Interviewer: The target is a DUF4327 family protein from Cyanophyceae: MPLLRQHSIVDIQAEVRGLVDRGFLGRKNRIYELCKHFKPAAWEDMERTLEEHGYLLRDCVGDLMGKEAWLSD

The starting binder is an antibody Fv: VH: QVQLPESGPRLVKPSETLSLTCSVSGESISRGGNIWTWIRQHPGKGLEWIGNILSTEYTYYSPSLKTRLTISIDTSKNQFYLRLNSATAADTAVYYCARRHDSDDDDDDDDDEMEVWGQGTTVTVSS VL: DIVMTQSPLSLPVTPGEPASISCRSSQSLLRRNGGAPLDWYLQKPGQSPQLLIYLDSDRYSGVPDRFSGSGSGTYFTLKISRVEAEDVGVYYCMQDNLMTYTFGQGTKVEIK

This is the structural model for those sequences.
């Protein structure tokens, strides 16, 4: 049985914003590049949440940071 | 002009490990934005995806091969590898390596190829 | 996990005529912004596959404008407005929705 998701889309966006603010990640980077900043199990949960909200792992990080306010799911 | 020659034994005996190397020239394998891929094509058949590896060494594997499959990267040699354990005749195929580069810079007109494939190498699994 | 089904599997054409190939996915391939994660490839005889269309409708650099892609959800189409002799080969659709790729079975296009 897969574990229940631990990351909301808002949590993911906050983590990403933190990484960008510290200079570890740029807005033009691809979302799949996040994998190096998280443990494999956490990354698998994050992938699922991103998919549920219509993000492809090949989309830009910048697309993730600006879109949560539009989607109330 | 990125090139991706595949190399390795052309004949593998059943139950042995099928091992292939993709040598990357024309760019560093650790360049960000790259997805490194193995694909195969059985005789007279279509393309079958095997797996992907990112420069961070995170992997995605075909579910049908996952239990026998290892894809790895060696940045010091600028190479990535395919290992498929417990080979059978069903693993006889042409094997390709490929690279997708996702560029987010609109100023890069015609500088980088978004997708590059190797020429392919034939592996026969036979007793 | 996602199955891609192409039709037809064999497509004989006369030069100058249009051609159409369809690809159906077992799951919807939706993306928040723009094209679906669906690519089209051509494998010419004796060659490695080459990318033609990505994100269901974006033409890759150097690909002639007689090639066009369209579709949404579970149904996608590659069209060649006027087939040329150099267009022979096997065409594949591919999905990469979750970084786990799946190819269709291929459609062999040949001149009659």
């Amino acid at each position: 049985m897969p574990l229940l998701r631990q990351h909301s889309i808002v949590d993911i966006q906050a983590e990403v914003r933190g990484l960008v603010d510290r200079g570890f990640l740029g807005r033009k980077n691809r979302i799949y590049e996040l994998c190096k900043h998280f443990k494999p199990a956490a990354w698998e949960d994050m992938e699922r949440t991103l998919e549920e909200h219509g993000y492809l792992l090949r989309d830009c990080v910048g697309d993730l940071m600006g879109k949560e306010a539009w989607l109330s799911d | 002009q990125v090139q991706l020659p595949e190399s390795g034994p052309r004949l593998v005996k059943p139950s042995e490990t099928l091992s292939l190397t993709c040598s990357v020239s024309g760019e560093s394998i650790s360049r960000g934005g790259n997805i490194w891929t193995w694909i195969r094509q059985h005789p007279g058949k279509g393309l079958e995806w095997i797996g992907n590896i990112l420069s961070t060494e995170y992997t995605y594997y075909s579910p049908s091969l996952k239990t026998r499959l290892t894809i790895s990267i060696d940045t010091s040699k600028n190479q990535f590898y395919l290992r498929l354990n417990s080979a059978t005749a069903a693993d006889t195929a042409v094997y390709y390596c490929a690279r997708r580069h996702d560029s987010d810079d609109d100023d890069d007109d015609d500088d980088d190829e978004m997708e590059v494939w190797g020429q392919g190498t034939t592996v026969t699994v036979s007793s | 996990d996602i199955v891609m089904t192409q039709s037809p599997l064999s497509l004989p054409v006369t030069p100058g005529e249009p051609a159409s190939i369809s690809c159906r996915s077992s799951q919807s391939l939706l993306r928040r912004n723009g094209g679906a994660p669906l690519d089209w490839y051509l494998q010419k005889p004796g060659q490695s596959p080459q990318l033609l269309i990505y994100l269901d409708s974006d033409r890759y650099s150097g690909v002639p404008d007689r090639f066009s892609g369209s579709g949404s959800g579970t149904y996608f189409t590659l069209k060649i407005s006027r087939v040329e002799a150099e267009d022979v080969g096997v065409y594949y659709c591919m999905q990469d929705n979750l970084m786990t790729y799946t190819f269709g079975q291929g459609t062999k296009v040949e001149i009659k």

Where do they meet?

Designer: VH covers target Y32 and a helical patch bearing W43 and E47, while VL meets the target loop from G54 to D59. Both reach target R58. Numbering is sequential along each chain. All structures and binding effects here are computed predictions, not laboratory measurements.

Interviewer: What happens with VH N34→E and VL N33→G?

Designer: Predicted binding is about the same. VH residue 34 only grazes target Y32 either way, and VL residue 33 has no stable contact. The starting design remains the incumbent, our best so far.

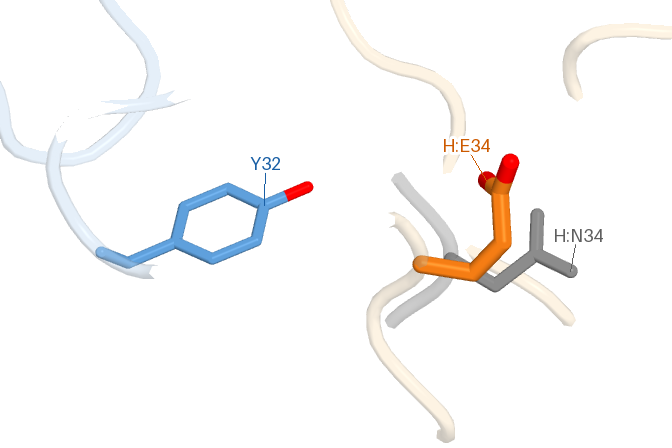
VH N34→E beside target Y32, with the old side chain gray, the new one orange and the target blue. In every panel, a dashed line is a polar contact in that particular model; the discussion ignores those that don't recur across predictions.

Interviewer: And VH Y60→V with VH D102→E?

Designer: The pair is predicted to diminish binding greatly. In the incumbent, VH Y60 hydrogen-bonds to target W43 and E47, while VH D102 hydrogen-bonds to target Y32 and forms a salt bridge with R58. The mutant cannot be placed reliably, so its contacts are unknown.

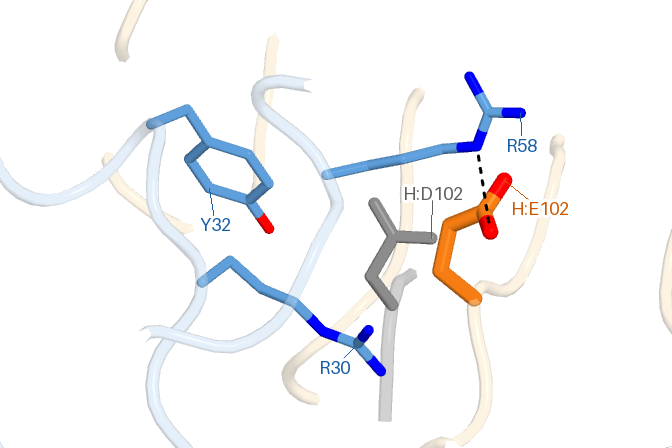
VH D102→E with target R30, Y32 and R58.

Interviewer: What about VH Y60→V alone?

Designer: It is predicted to diminish binding, again without a dependable pose. Valine lacks tyrosine's reach and hydroxyl. The milder loss suggests that the longer glutamate at VH 102 adds harm in the pair.

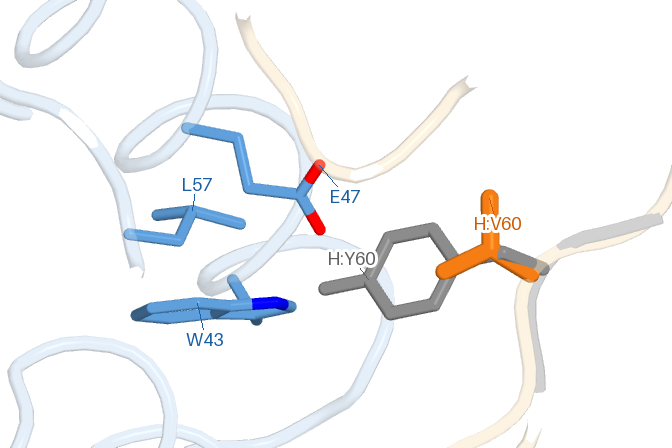
VH Y60→V with target W43, E47 and L57.

Interviewer: How do VL R32→K and VL L55→H fare?

Designer: Modelled binding holds level. Lysine loses the hydrogen bond to target H53's backbone but keeps the backbone-to-backbone bond with G54, which needs no particular side chain. The histidine just brushes target R58.

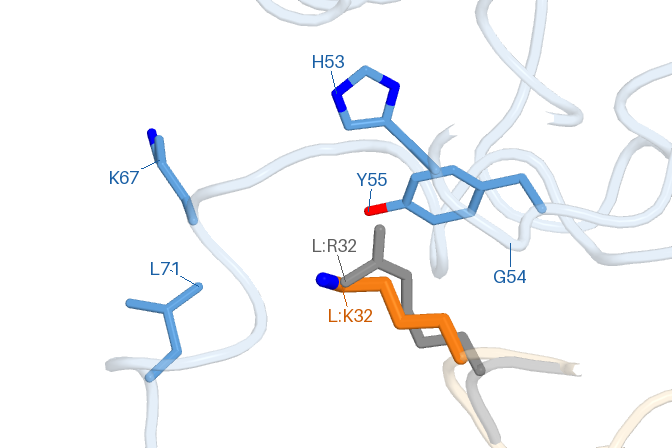
VL R32→K with target H53, G54 and Y55.

Interviewer: Next, VH I35→M and VL D96→P?

Designer: Little change in binding is expected. Methionine still rests against target Y32 but leaves R58. Proline trades the salt bridge with target R58 for a backbone hydrogen bond, and VL Y101 moves against that arginine, perhaps compensating.

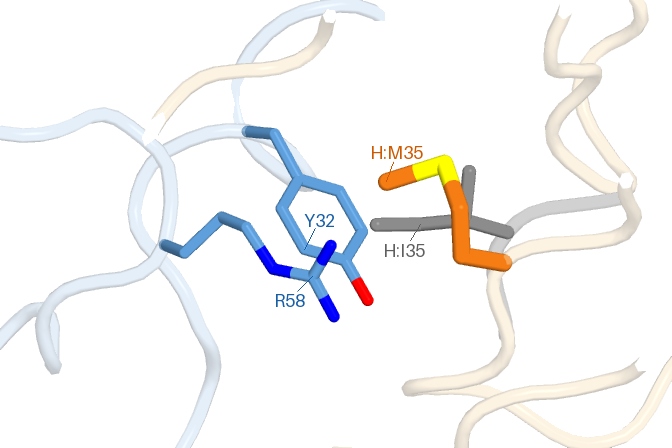
VH I35→M with target Y32 and R58.

Interviewer: What of VH Y58→D with VL N33→Y?

Designer: This mutant is predicted to diminish binding, and its pose is uncertain. VH Y58 lies against target C35, P40 and W43 and hydrogen-bonds to E47. Aspartate removes the ring and may repel that glutamate, though the VL mutation could contribute.

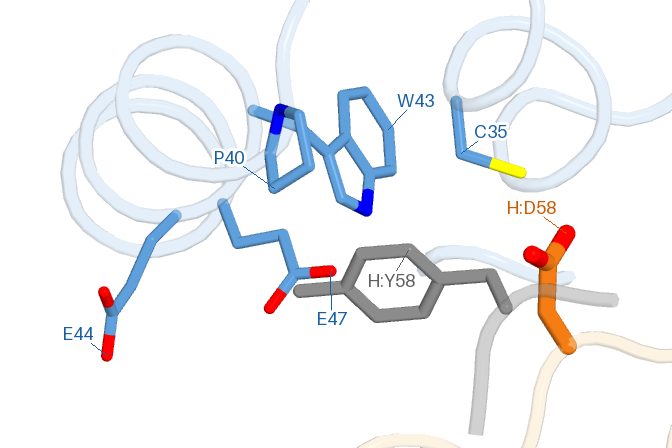
VH Y58→D with target C35, P40, W43 and E47.

Interviewer: And VH D104→K?

Designer: Predicted binding hardly moves. Aspartate touches target K28, whereas lysine only skims R30. Tolerance of a reversed charge suggests a peripheral position.

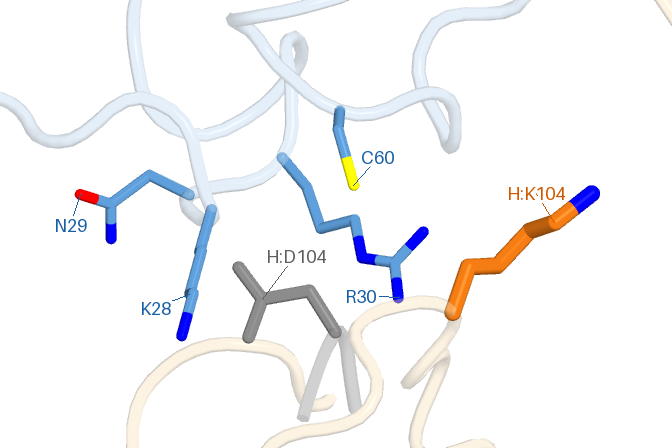
VH D104→K with target K28, N29 and R30.

Interviewer: How about VH G33→N with VH I35→V?

Designer: Together they are predicted to boost binding, making this mutant the incumbent. Asparagine keeps glycine's backbone bond to target Y32, adds one to E33, and reaches R30's backbone with its side chain. Valine stays against target Y32 but leaves R58, which gains a hydrogen bond from VL Y101. The added bonds plausibly help, but neither mutation can take sole credit.

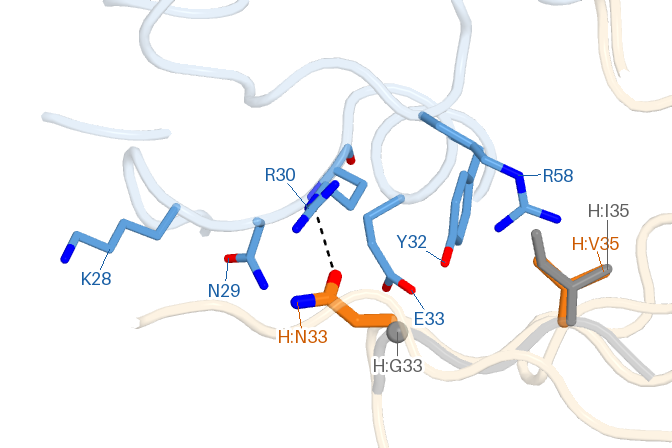
VH G33→N and I35→V with target R30, Y32, E33 and R58.

Interviewer: What does VL M99→K do?

Designer: It is predicted to boost binding and joins the incumbent. Methionine lies against target Y32, L57 and R58. Lysine keeps the L57 contact and forms a salt bridge with target E51, while VL L98 shifts onto target Y32. A long hydrocarbon stem with a charged tip seems to suit this spot between a leucine and a glutamate.

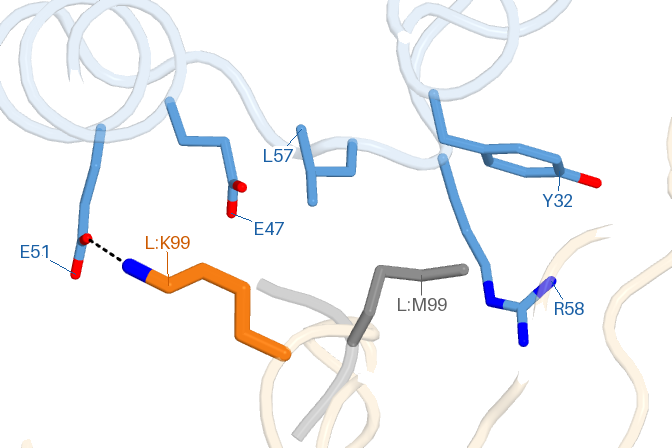
VL M99→K with target Y32, E51, L57 and R58.

Interviewer: Then VL R31→S with VL K99→Y?

Designer: Binding is predicted to diminish sharply, and no trustworthy pose emerges. Neither replacement can sustain the old salt bridges, from VL R31 to target D59 and from VL K99 to target E51. Either loss, or tyrosine's bulk, might be responsible.

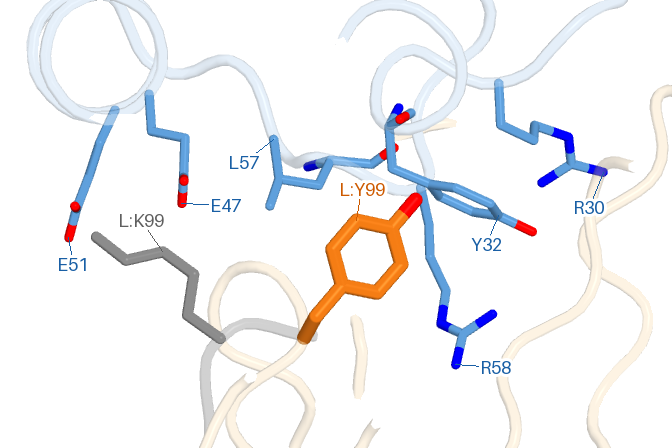
VL K99→Y, laid onto the incumbent's pose, with target Y32, E51 and L57.

Interviewer: And VH Y60→F?

Designer: That mutation is predicted to diminish binding. The ring still touches target L57, but without the hydroxyl the hydrogen bonds to W43 and E47 disappear. VH Y58 also loses its bond to target E47. Taken with the valine mutant, this suggests the hydroxyl matters.

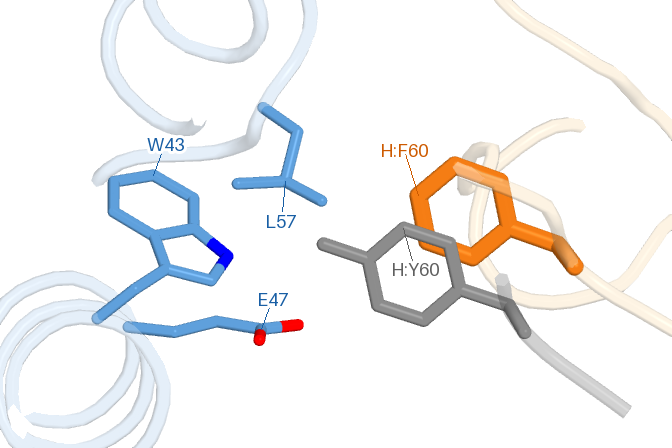
VH Y60→F with target W43, E47 and L57.

Interviewer: What comes of VH N34→T and VH D104→N?

Designer: A boost in binding is predicted, and both enter the incumbent. Residue 34 goes from grazing target Y32 to making a backbone hydrogen bond with it, while residue 104 stays against target K28. The new bond may explain the gain, although the mutations are not separated.

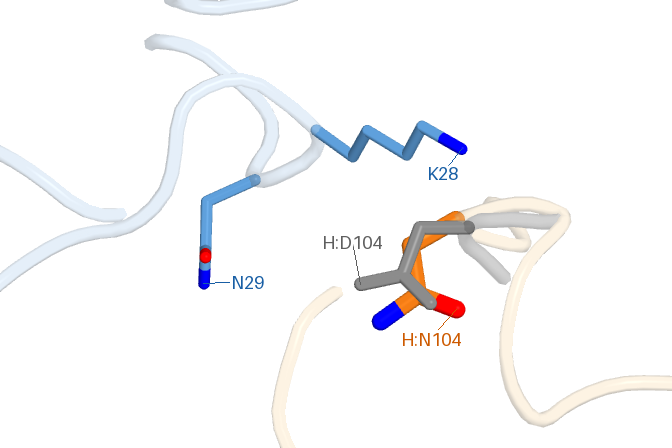
VH D104→N with target K28 and N29.

Interviewer: Now VH L54→F with VL D96→Y?

Designer: They are predicted to diminish binding substantially. Phenylalanine keeps target Y32 and adds L57, but tyrosine touches target R58 without a salt bridge, and VL K99 loses its bridge to target E51. Since the mutant with proline at VL 96 holds level, crowding by the rings seems likelier than lost charge alone.

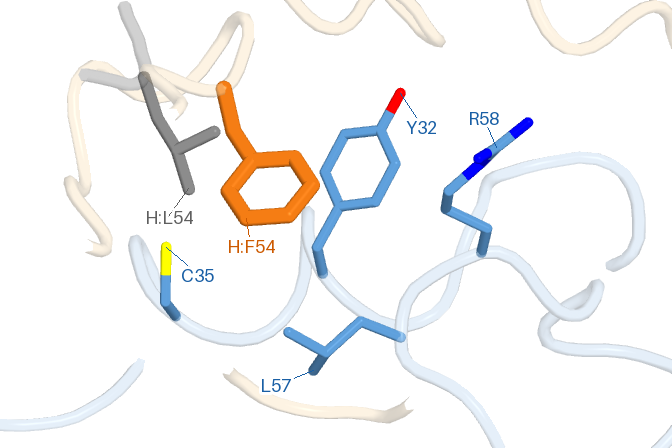
VH L54→F with target Y32, C35, L57 and R58.

Interviewer: What about VL R31→T?

Designer: Binding is expected to stay much the same. Threonine keeps the contact with target L56 and gives up the salt bridge to D59, so that bridge looks dispensable. This casts suspicion on VL K99→Y in the earlier pair, though serine may behave differently from threonine.

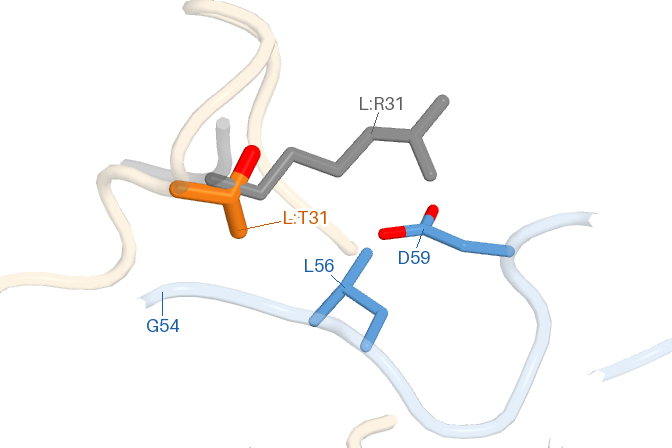
VL R31→T with target G54, L56 and D59.

Interviewer: And VH T34→Y with VL R32→H?

Designer: Here predicted binding diminishes steeply. Tyrosine loses threonine's backbone bond to target Y32, and neighboring VH N33 loses its bonds to target R30 and E33. Histidine keeps the bond to target G54 but not the one to Y55. A bulky ring may displace the VH loop, though either mutation could contribute.

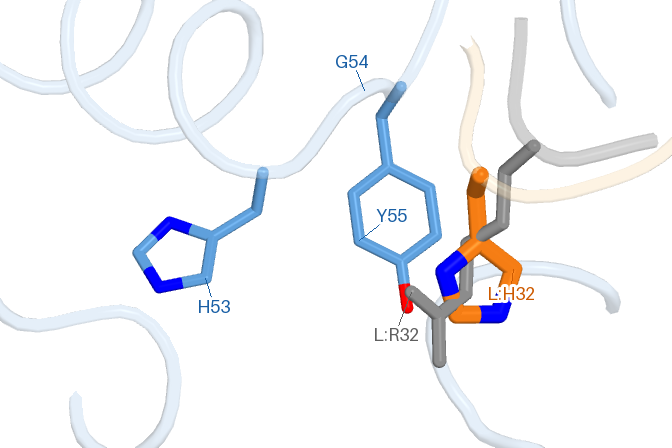
VL R32→H with target H53, G54 and Y55.

Interviewer: How do VH T34→F and VH Y58→E fare?

Designer: They are predicted to diminish binding severely, leaving no reliable pose to inspect. This again puts a ring at VH 34, beside target Y32, and an acid at VH 58, near target E47. Both are plausible liabilities.

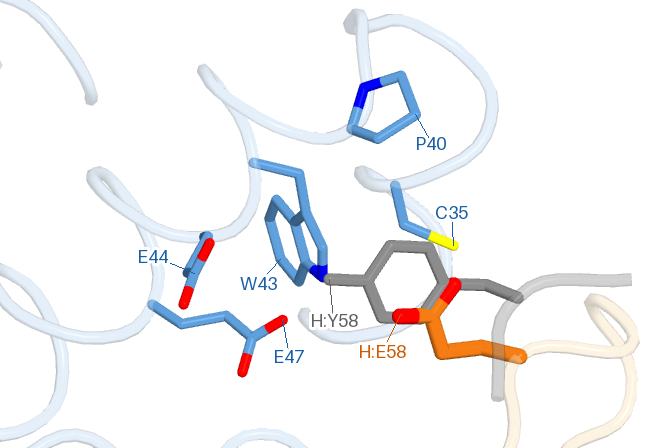
VH Y58→E with target P40, W43, E44 and E47.

Interviewer: What does VH S103→D do?

Designer: It leaves computed binding essentially unchanged. Both residues bond to target R30 through their own backbone, which probably explains the tolerance.

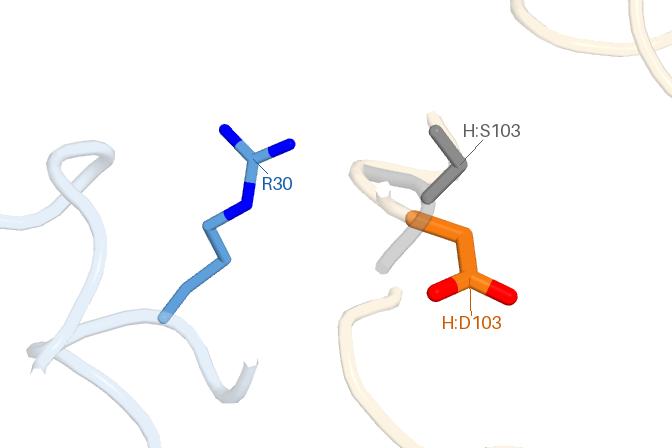
VH S103→D with target R30.

Interviewer: And VL Y60→A?

Designer: No real shift in binding is predicted. Neither residue keeps a contact with the target, and the incumbent stands.

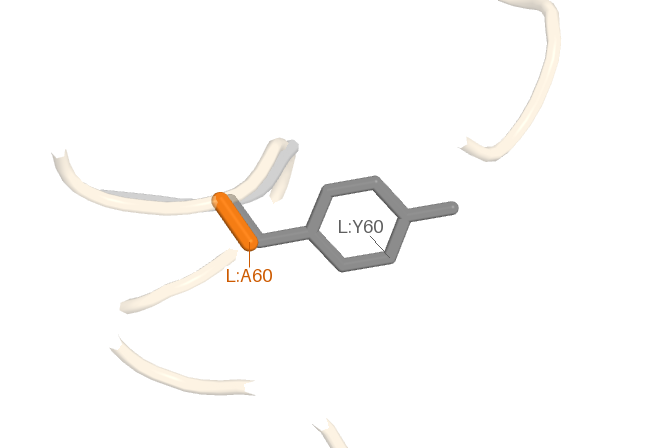
VL Y60→A, with no target residue near enough to draw.

Interviewer: Which design is best overall?

Designer: The one carrying VH G33→N, N34→T, I35→V and D104→N, plus VL M99→K. Together these are predicted to boost binding greatly over the start, with a confidently modelled interface. Its sequence is: VH: QVQLPESGPRLVKPSETLSLTCSVSGESISRGNTVWTWIRQHPGKGLEWIGNILSTEYTYYSPSLKTRLTISIDTSKNQFYLRLNSATAADTAVYYCARRHDSNDDDDDDDDEMEVWGQGTTVTVSS VL: DIVMTQSPLSLPVTPGEPASISCRSSQSLLRRNGGAPLDWYLQKPGQSPQLLIYLDSDRYSGVPDRFSGSGSGTYFTLKISRVEAEDVGVYYCMQDNLKTYTFGQGTKVEIK

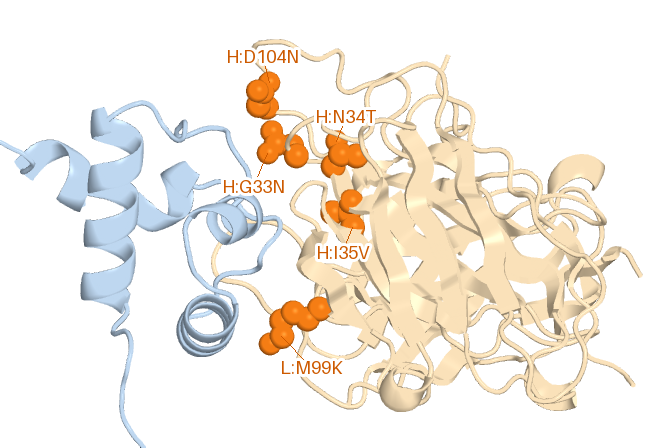
The final complex, with the target pale blue, the binder pale orange and side chains that differ from the start as orange spheres.

Interviewer: So what does this target want from a binder?

Designer: The predictions favor tyrosines at VH 58 and 60 against target W43 and E47, with the clearest case for the hydroxyl at VH 60. Around target Y32, they favor the compact combination of VH N33, T34 and V35, which offers hydrogen bonds and close packing. Lysine suits VL 99, reaching past target L57 to E51. Aspartates at VH 102 and VL 96 pair with target R58, though the latter appears replaceable. VH 103, VH 104 and VL 31 allow some variation.

The predictions disfavor removing the VH Y60 hydroxyl. On the less certain evidence of paired mutations, they also argue against acids at VH 58, a longer acid at VH 102, and aromatic rings at VH 34, VH 54, VL 96 or VL 99.